User: The target is Tol-pal system-associated acyl-CoA thioesterase from Zetaproteobacteria: MTGFIHTLDIRIYYEDTDHGGVVYYANYLKFMERARTELLRTGGFEQDRIEDEYDIMFAVTEAHLRYLKPARFNDLIRIETRIAKVRGARILFHQQALHLPDERLLVDAQIHVASITRAGKVRRLPEELRAFFQKHADISKEAT

The starting antibody Fv, numbered sequentially along each chain: VH: EVQLVQSGAEVKKPGESLKISCKGSGYTITDYAIHWVRQAPGQRLEWMGSIDQKYSALAYNQKFKDRFVFSLDTSVSTAYLQISSLKAEDTAVYYCARQDDYALDYWGQGTTVTVSS VL: DIQMTQSPSSVSASVGDRVTITCSASQGVGKLLNWYQQKPGKAPKLLIYHASTLQSGVPSRFSGSGSGTDFTLTISSLQPEDFATYYCQYLLGMISTFGGGTKLEIK

Predicted starting complex, target first:
Amino acid sequence: MTGFIHTLDIRIYYEDTDHGGVVYYANYLKFMERARTELLRTGGFEQDRIEDEYDIMFAVTEAHLRYLKPARFNDLIRIETRIAKVRGARILFHQQALHLPDERLLVDAQIHVASITRAGKVRRLPEELRAFFQKHADISKEAT
Amino acid sequence: EVQLVQSGAEVKKPGESLKISCKGSGYTITDYAIHWVRQAPGQRLEWMGSIDQKYSALAYNQKFKDRFVFSLDTSVSTAYLQISSLKAEDTAVYYCARQDDYALDYWGQGTTVTVSS
Amino acid sequence: DIQMTQSPSSVSASVGDRVTITCSASQGVGKLLNWYQQKPGKAPKLLIYHASTLQSGVPSRFSGSGSGTDFTLTISSLQPEDFATYYCQYLLGMISTFGGGTKLEIK
């Protein structure tokens, strides 16, 4: 295992699809948010406790998406999450949605996240969070 | 009635910049993605990219990734296309269009941009 | 990247004719295929989405068929207002590709 990539497997239900019978494009952003939340959980960071203890929340400031192939009802997809960069109050995630079992790439995304206060002001990451993200980013770089 | 109204025609010189506006009315502009499509004189429709401001989401045709910037100001229900370092080949009609499900159901009237020395 | 190829590039026809326009995708797109009509100096207008579903307000003489890679737009009895350029379009998520267009001209 030459690198660390967080994974979250999601079964597609009818509620995830729309009029064309494929996963609605905005739902991939929701799946990717779940994956980022679960990544934090692996480090012992519950997002509600982060908000209570540090007065920070995470907000997507920009997402760049490439939709390559559709997913449909009853597909199993895997959200892969890598941390590409951590600086100050900002994290760049590289997230991909893959069809299983063939690992066909469905969606490729670069997700820019900022730590903000409840009032919406940018706030520098607490050191333990920054260190966690940086460790994850260093491992991800070595895998590529 | 759903409408997308674009800013007027522009005549520019190479190297200049411009910003095309696309004002939506009759619906909540942030509930739908906005696409930008260009059409050079006598040529086919060419998809440039799209924005869904509700999710801060952007998708670009790689050809247009560098000099073309999409944005949306929710306070005035207006999408923008900014083009920098204009070139003669940017001469075209530029359309905005609303995505409803998997189709572009309403289109702006187009903005004619002419870039010449 | 998916490429959309339309044929013919142009067609001459008379009022009352049946006209068929085709669109081919370089790989399978299921039913993720739309048709648009564009008159000179005007924005495109959505005719058909999901390969075969007629947009509200579009005359029933327009129909679409196909799935996978091969798609057809048919006008059953051509009217004077149907002389225009027709485009197919693949749209997935927030990503789109247009075909090259088919110009329908009066004979």
């Amino acid at each position: 295992m030459t690198g660390f990539i967080h994974t979250l497997d999601i079964r597609i239900y009818y509620e995830d699809t729309d009029h064309g019978g494929v996963v609605y494009y905005a739902n991939y952003l929701k799946f990717m948010e779940r994956a980022r939340t679960e990544l934090l959980r692996t480090g012992g960071f519950e997002q509600d406790r982060i908000e209570d203890e540090y007065d920070i929340m995470f907000a997507v400031t920009e997402a760049h998406l490439r939709y390559l192939k559709p997913a449909r009802f009853n597909d199993l997809i895997r959200i892969e999450t890598r941390i590409a960069k951590v600086r100050g109050a900002r994290i760049l995630f590289h997230q991909q949605a893959l069809h299983l079992p063939d690992e066909r790439l469905l969606v490729d995304a670069q997700i820019h996240v900022a730590s903000i206060t409840r009032a919406g002001k940018v706030r520098r990451l607490p050191e333990e969070l920054r260190a966690f993200f940086q460790k994850h980013a260093d491992i991800s770089k070595e895998a590529t | 009635e759903v409408q997308l109204v674009q800013s007027g025609a522009e005549v520019k010189k190479p190297g200049e910049s411009l910003k095309i506006s696309c004002k939506g009315s009759g619906y909540t502009i942030t509930d739908y993605a906005i696409h930008w499509v260009r059409q050079a004189p006598g040529q086919r429709l060419e998809w440039m990219g799209s924005i869904d401001q509700k999710y801060s989401a952007l998708a670009y045709n790689q050809k247009f990734k560098d000099r073309f910037v999409f944005s949306l100001d929710t306070s005035v229900s207006t999408a923008y296309l900014q083009i920098s370092s204009l070139k003669a080949e940017d001469t075209a009609v530029y359309y905005c269009a609303r995505q409803d499900d998997y189709a572009l159901d309403y289109w702006g009237q187009g903005t004619t941009v002419t870039v010449s020395s | 990247d998916i490429q959309m190829t339309q044929s013919p590039s142009s067609v001459s026809a008379s009022v009352g004719d049946r006209v068929t326009i085709t669109c081919s995708a370089s790989q399978g797109v299921g039913k993720l295929l739309n048709w648009y009509q564009q008159k000179p100096g005007k924005a495109p207008k959505l005719l058909i989405y999901h390969a075969s579903t007629l947009q509200s307000g579009v005359p029933s003489r327009f129909s679409g068929s196909g799935s996978g890679t091969d798609f057809t737009l048919t006008i059953s009895s051509l009217q004077p207002e149907d002389f225009a350029t027709y485009y197919c379009q693949y749209l997935l998520g927030m990503i789109s590709t247009f075909g090259g267009g088919t110009k329908l001209e009066i004979k």

Reply: All structures and binding changes discussed here are predictions, not measurements.

User: Light L92 rests against target Y67, L68, K69 and P70. Does L92->F count as a gain-of-binding mutation?

Reply: No, predicted binding is about the same, so the template, our best design so far, stays. The ring keeps those contacts except target L68, while light Q27 loses its hydrogen bond to target K69. The extra bulk seems merely tolerated.

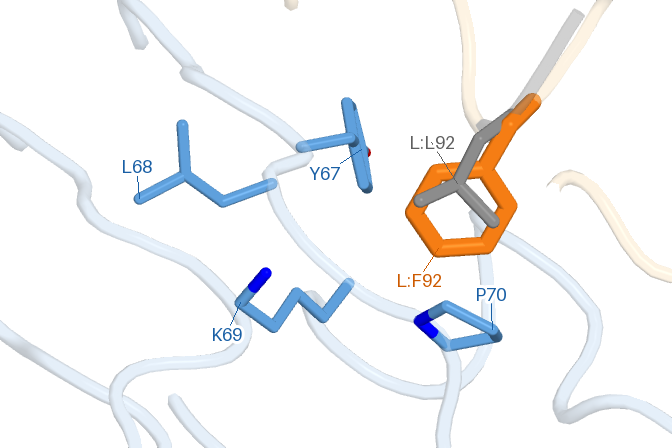
Light L92->F beside target Y67 to P70, with the old side chain gray, the new one orange and target residues blue. The close-ups each come from a single predicted structure, whose polar contacts are dashed; a bond that most other predictions lack is treated as absent in the text.

User: Heavy L58 touches target E62 and H64 and pairs backbones with target A63 and L65. How would L58->T fare against the template?

Reply: Likely worse. No reliable pose emerges, but a shorter, polar side chain may cover this target strand less well.

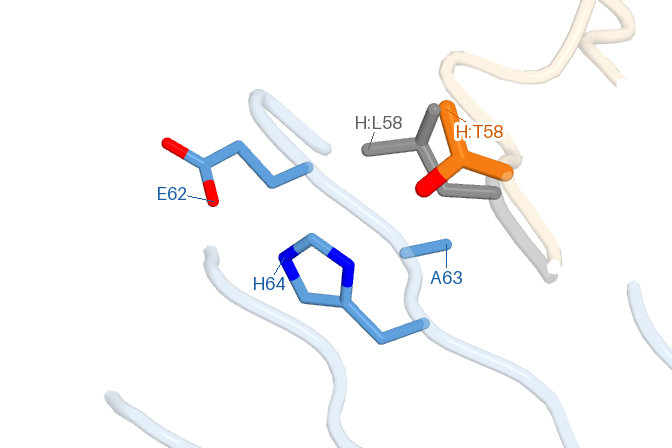
Heavy L58->T beside target E62, A63 and H64.

User: Heavy D52 hydrogen-bonds and packs with target Y25, heavy L58 lines that strand, and light L32 meets target P70. Does heavy D52->P/L58->V with light L32->Q make association less stable?

Reply: Yes, it is predicted to be far less stable. The binder cannot be placed with confidence. Proline might distort the heavy loop, but no single mutation can be blamed.

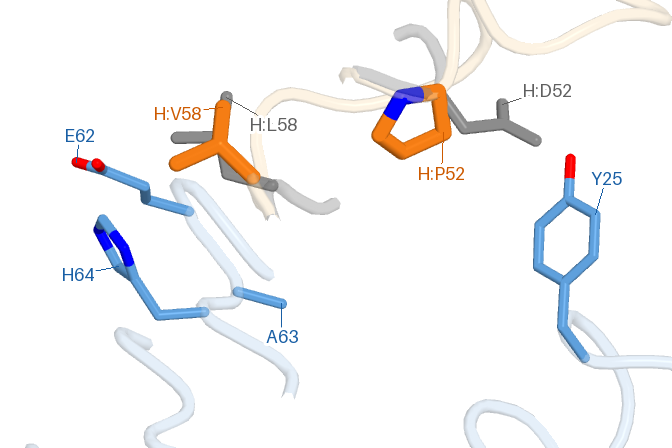
Heavy D52->P/L58->V overlaid on the earlier pose, near target Y25 and E62 to H64.

User: Light L92 covers target Y67 to P70, and light I95 touches target Y67. Good or bad for binding: L92->F/I95->E?

Reply: Good, by prediction, and this becomes the template. Light F92 keeps the packing. Light E95 lies against target R66 and Y67, forming a salt bridge with the arginine and a hydrogen bond to the tyrosine's backbone. Light D1 also pairs with target R66. Since light L92->F alone is neutral, the glutamate probably drives the gain.

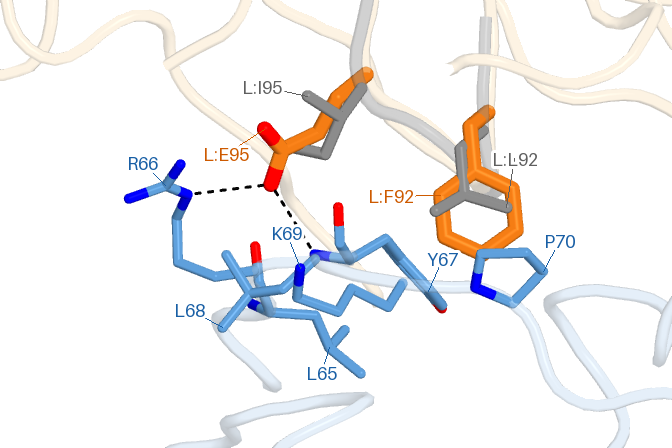
Light L92->F/I95->E along target L65 to P70.

User: Light F92 covers that same stretch, and light M94 contacts target Y25 and Y67. What's F92->W/M94->W likely to do to binding?

Reply: Likely diminish it greatly. There is no dependable pose, though two tryptophans may overcrowd the site.

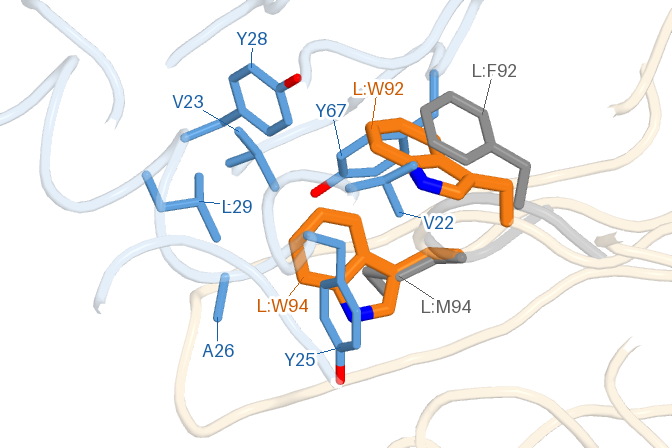
Light F92->W/M94->W overlaid on the earlier pose, near target Y25, Y28 and Y67.

User: Heavy D52 bonds to target Y25, and light E95 to target R66 and Y67. I'm thinking about heavy D52->V with light E95->Q. Worth it?

Reply: Probably not; binding is predicted to fall sharply. Valine only grazes target Y25, and glutamine keeps the backbone bond but loses the salt bridge. Heavy L58 also leaves target H64, and heavy Y102 loses its bond to target G20. The missing polar interactions plausibly contribute.

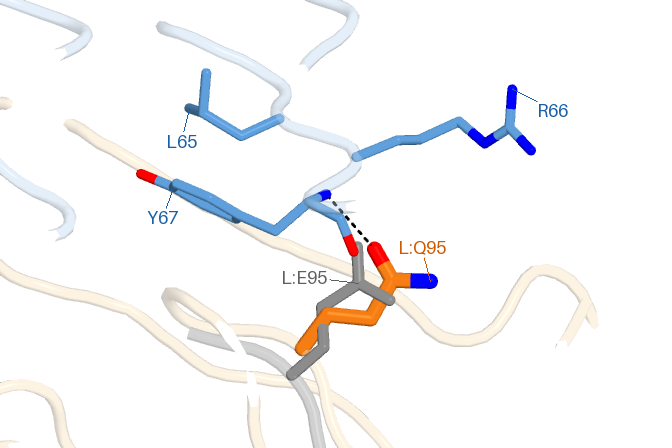
Light E95->Q beside target L65, R66 and Y67.

User: Heavy D101 skims target D18, H19 and Y24, heavy Y102 packs and hydrogen-bonds with target G20, and light S96 has no lasting contact. Is heavy D101->E/Y102->G with light S96->A a gain-of-binding variant?

Reply: Yes, it gains predicted binding and becomes the template. Heavy E101 just brushes target H19, and the other two make no steady contact, so the contacts don't explain this gain.

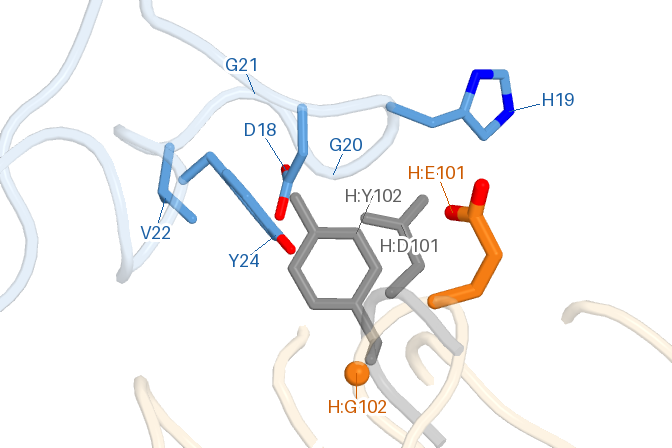
Heavy D101->E/Y102->G near target D18, H19, G20 and Y24.

User: Heavy D52 holds target Y25, light Q27 grazes target K69, and light H50 skims target H19 and G20. Were the binder to carry heavy D52->F with light Q27->R/H50->I, how would it fare?

Reply: Likely worse than the template. Phenylalanine trades the hydrogen bond for packing against target Y25 and A26, isoleucine settles on target H19 and G20, and arginine hardly reaches target L68. Heavy A33 and Y55 gain contacts with target Y25 and K30, respectively. Arginine near target K69 might be repelled, but this step isolates no cause.

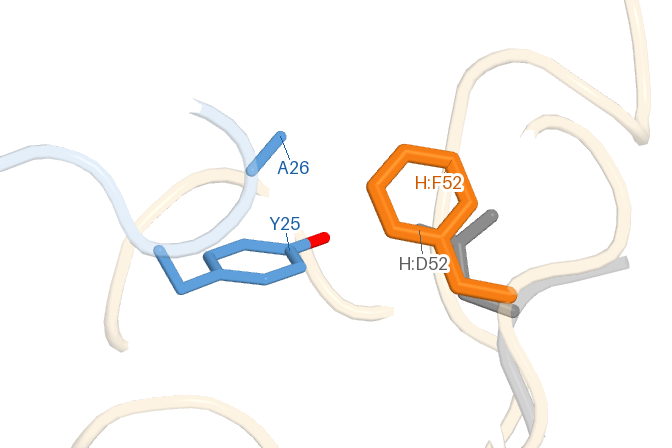
Heavy D52->F beside target Y25 and A26.

User: Heavy D52 bonds to target Y25, and heavy S56 pairs backbones with target A63. Does D52->S/S56->G destabilize the association?

Reply: Yes, the modelled association is much less stable. Glycine keeps the backbone pairing and heavy A33 gains a bond to target Y25, but the new serine scarcely reaches that tyrosine. Lost packing and a floppier loop could both matter.

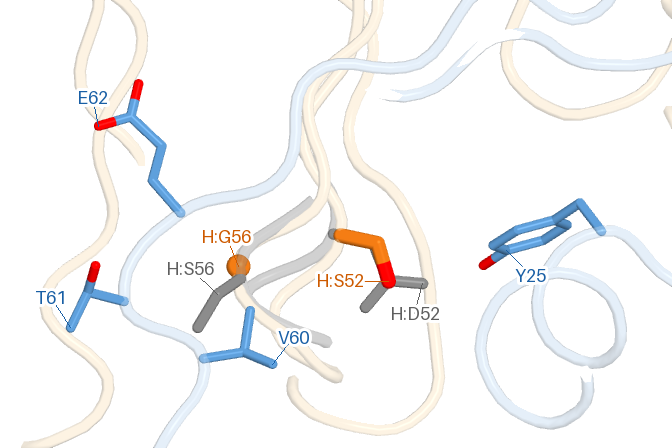
Heavy D52->S/S56->G near target Y25 and V60 to E62.

User: Heavy L58 lines target E62 to L65, heavy E101 brushes target H19, and light E95 engages target R66 and Y67. Good or bad: heavy L58->I/E101->G with light E95->I?

Reply: Very bad for predicted binding. The pose is uncertain, but isoleucine cannot form the salt bridge, and branching near the backbone at heavy 58 may fit the strand poorly.

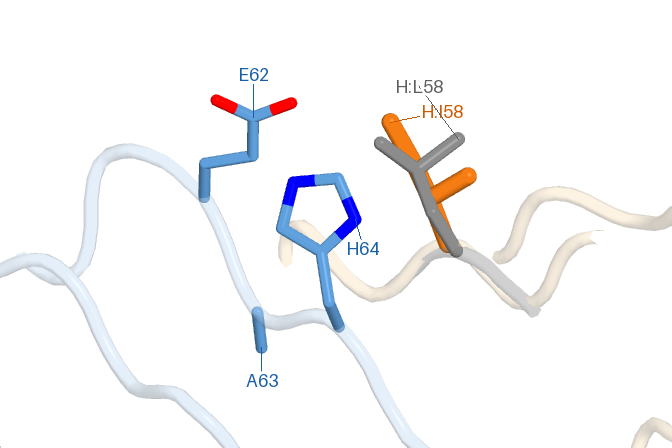
Heavy L58->I beside target E62, A63 and H64.

User: Heavy D52 and light M94 both touch target Y25, the latter also target Y67. What should heavy D52->L with light M94->Y do to binding?

Reply: Likely reduce it severely. No trustworthy pose results. Leucine gives up a hydrogen bond, and a rigid ring may not fit where flexible methionine does.

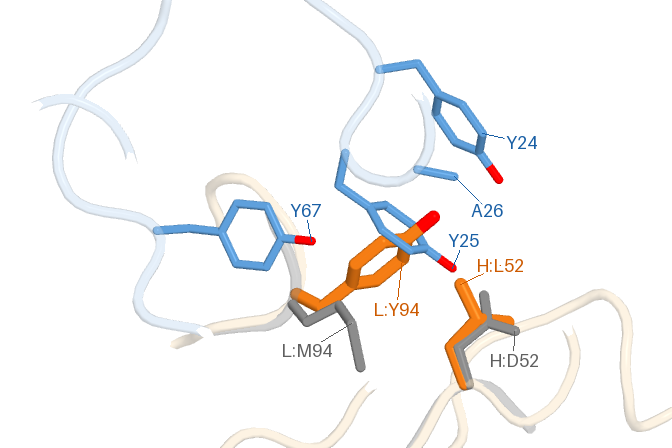
Heavy D52->L and light M94->Y overlaid on the earlier pose, near target Y25 and Y67.

User: Light F92 covers target Y67 to P70, while light G93 grazes target Y25 and Y67, where light M94 packs. Is F92->W/G93->W/M94->L worth trying?

Reply: Probably not; a large drop in binding is predicted. Again there is no reliable pose, which fits the idea that this loop has limited room.

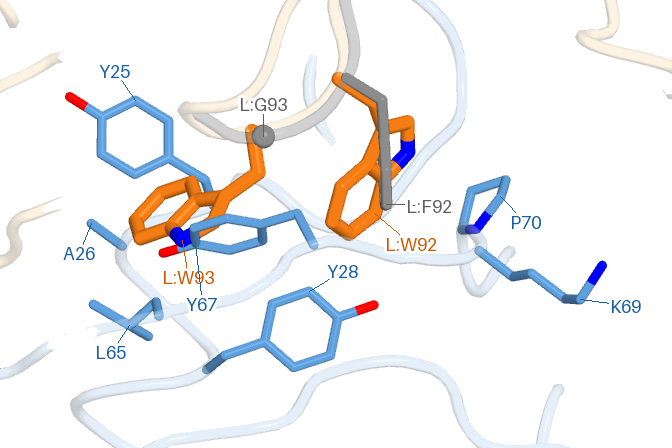
Light F92->W/G93->W overlaid on the earlier pose, near target Y25, Y28, Y67 and P70.

User: Heavy G102 has no steady target contact. Should G102->E be considered a gain-of-binding mutation?

Reply: Yes, computed binding improves, making this the template. Glutamate lies against target V22, heavy S56 gains a bond to the target V60 backbone, and heavy Q99 meets target Y25. These contacts apparently outweigh having heavy E101 and E102 near the like-charged target D18.

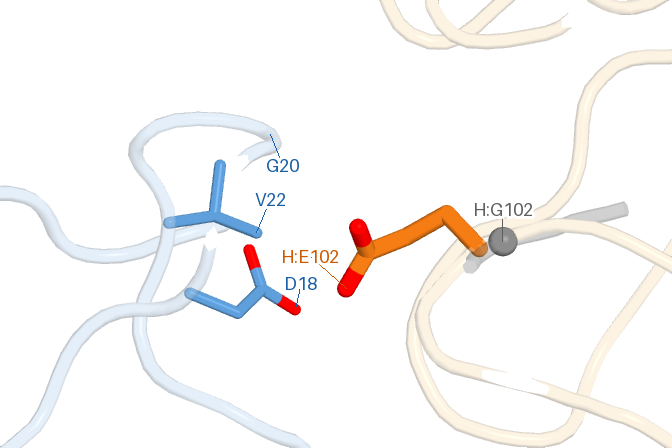
Heavy G102->E near target D18, G20 and V22.

User: Heavy A57 skims target L29, A63 and L65, and heavy Q99 touches target Y25. Heavy E101 now contacts target D18 and hydrogen-bonds to target H19. How would A57->V/Q99->F/E101->N compare with the template?

Reply: Likely far worse. Valine packs against target L29 and phenylalanine against target Y25, but asparagine only brushes target H19, and heavy S56 loses its bond to target V60. The packing may not repay the lost hydrogen bonds.

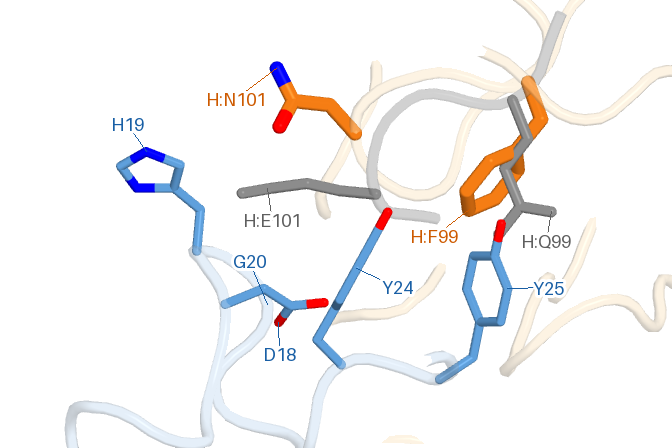
Heavy Q99->F/E101->N near target D18, H19, Y24 and Y25.

User: Heavy D52 still bonds to target Y25, while heavy D100 and A103 lack lasting contacts. Does D52->F/D100->G/A103->Y make association less stable?

Reply: No, it is predicted to become more stable, and this is the new template. Heavy F52 spans target Y25, A26 and L29, the heavy G100 and Q99 backbones bond to target Y25, and heavy Y103 makes no steady contact. Heavy A33 and A57 gain packing on target Y25 and L29, respectively, while heavy Y55 leaves target A26. Enclosing target Y25 may help, but the same phenylalanine appears in a losing step, so it cannot take sole credit.

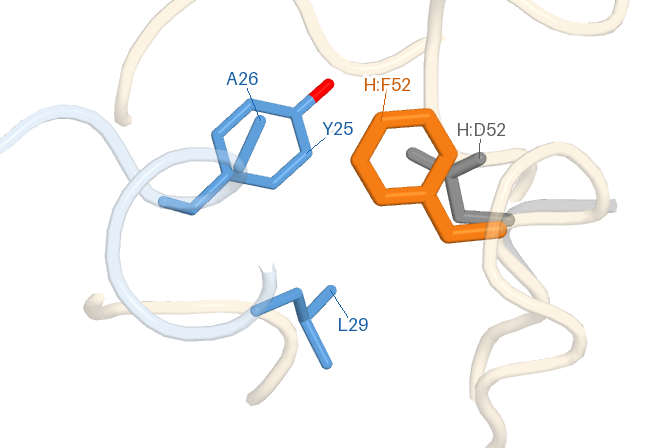
Heavy D52->F beside target Y25, A26 and L29.

User: Which design comes out best?

Reply: That template, predicted to bind far better than the start. It carries heavy D52->F/D100->G/D101->E/Y102->E/A103->Y and light L92->F/I95->E/S96->A.

Its sequence: VH: EVQLVQSGAEVKKPGESLKISCKGSGYTITDYAIHWVRQAPGQRLEWMGSIFQKYSALAYNQKFKDRFVFSLDTSVSTAYLQISSLKAEDTAVYYCARQGEEYLDYWGQGTTVTVSS VL: DIQMTQSPSSVSASVGDRVTITCSASQGVGKLLNWYQQKPGKAPKLLIYHASTLQSGVPSRFSGSGSGTDFTLTISSLQPEDFATYYCQYLFGMEATFGGGTKLEIK

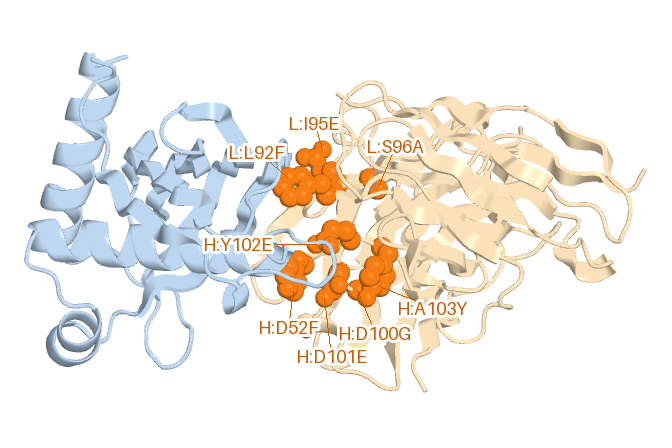
The final complex, with the target pale blue, the binder pale orange and mutated side chains as orange spheres.

User: What does this target want from a binder?

Reply: The predictions most clearly favor glutamate at light 95, facing target R66, and glutamate over glycine at heavy 102, against target V22. They also favor keeping leucine at heavy 58, where the backbone pairs with the target strand.

Less certainly, they favor surrounding target Y25 with backbone hydrogen bonds, methionine at light 94, and aspartate or, in suitable company, phenylalanine at heavy 52. Glutamate at heavy 101 seems to suit target H19, and either leucine or phenylalanine serves at light 92.

They argue against large aromatics at light 93 and 94, tryptophan at light 92, beta-branched residues at heavy 58, and losing the charge at light 95, though most of those warnings rest on combined mutations.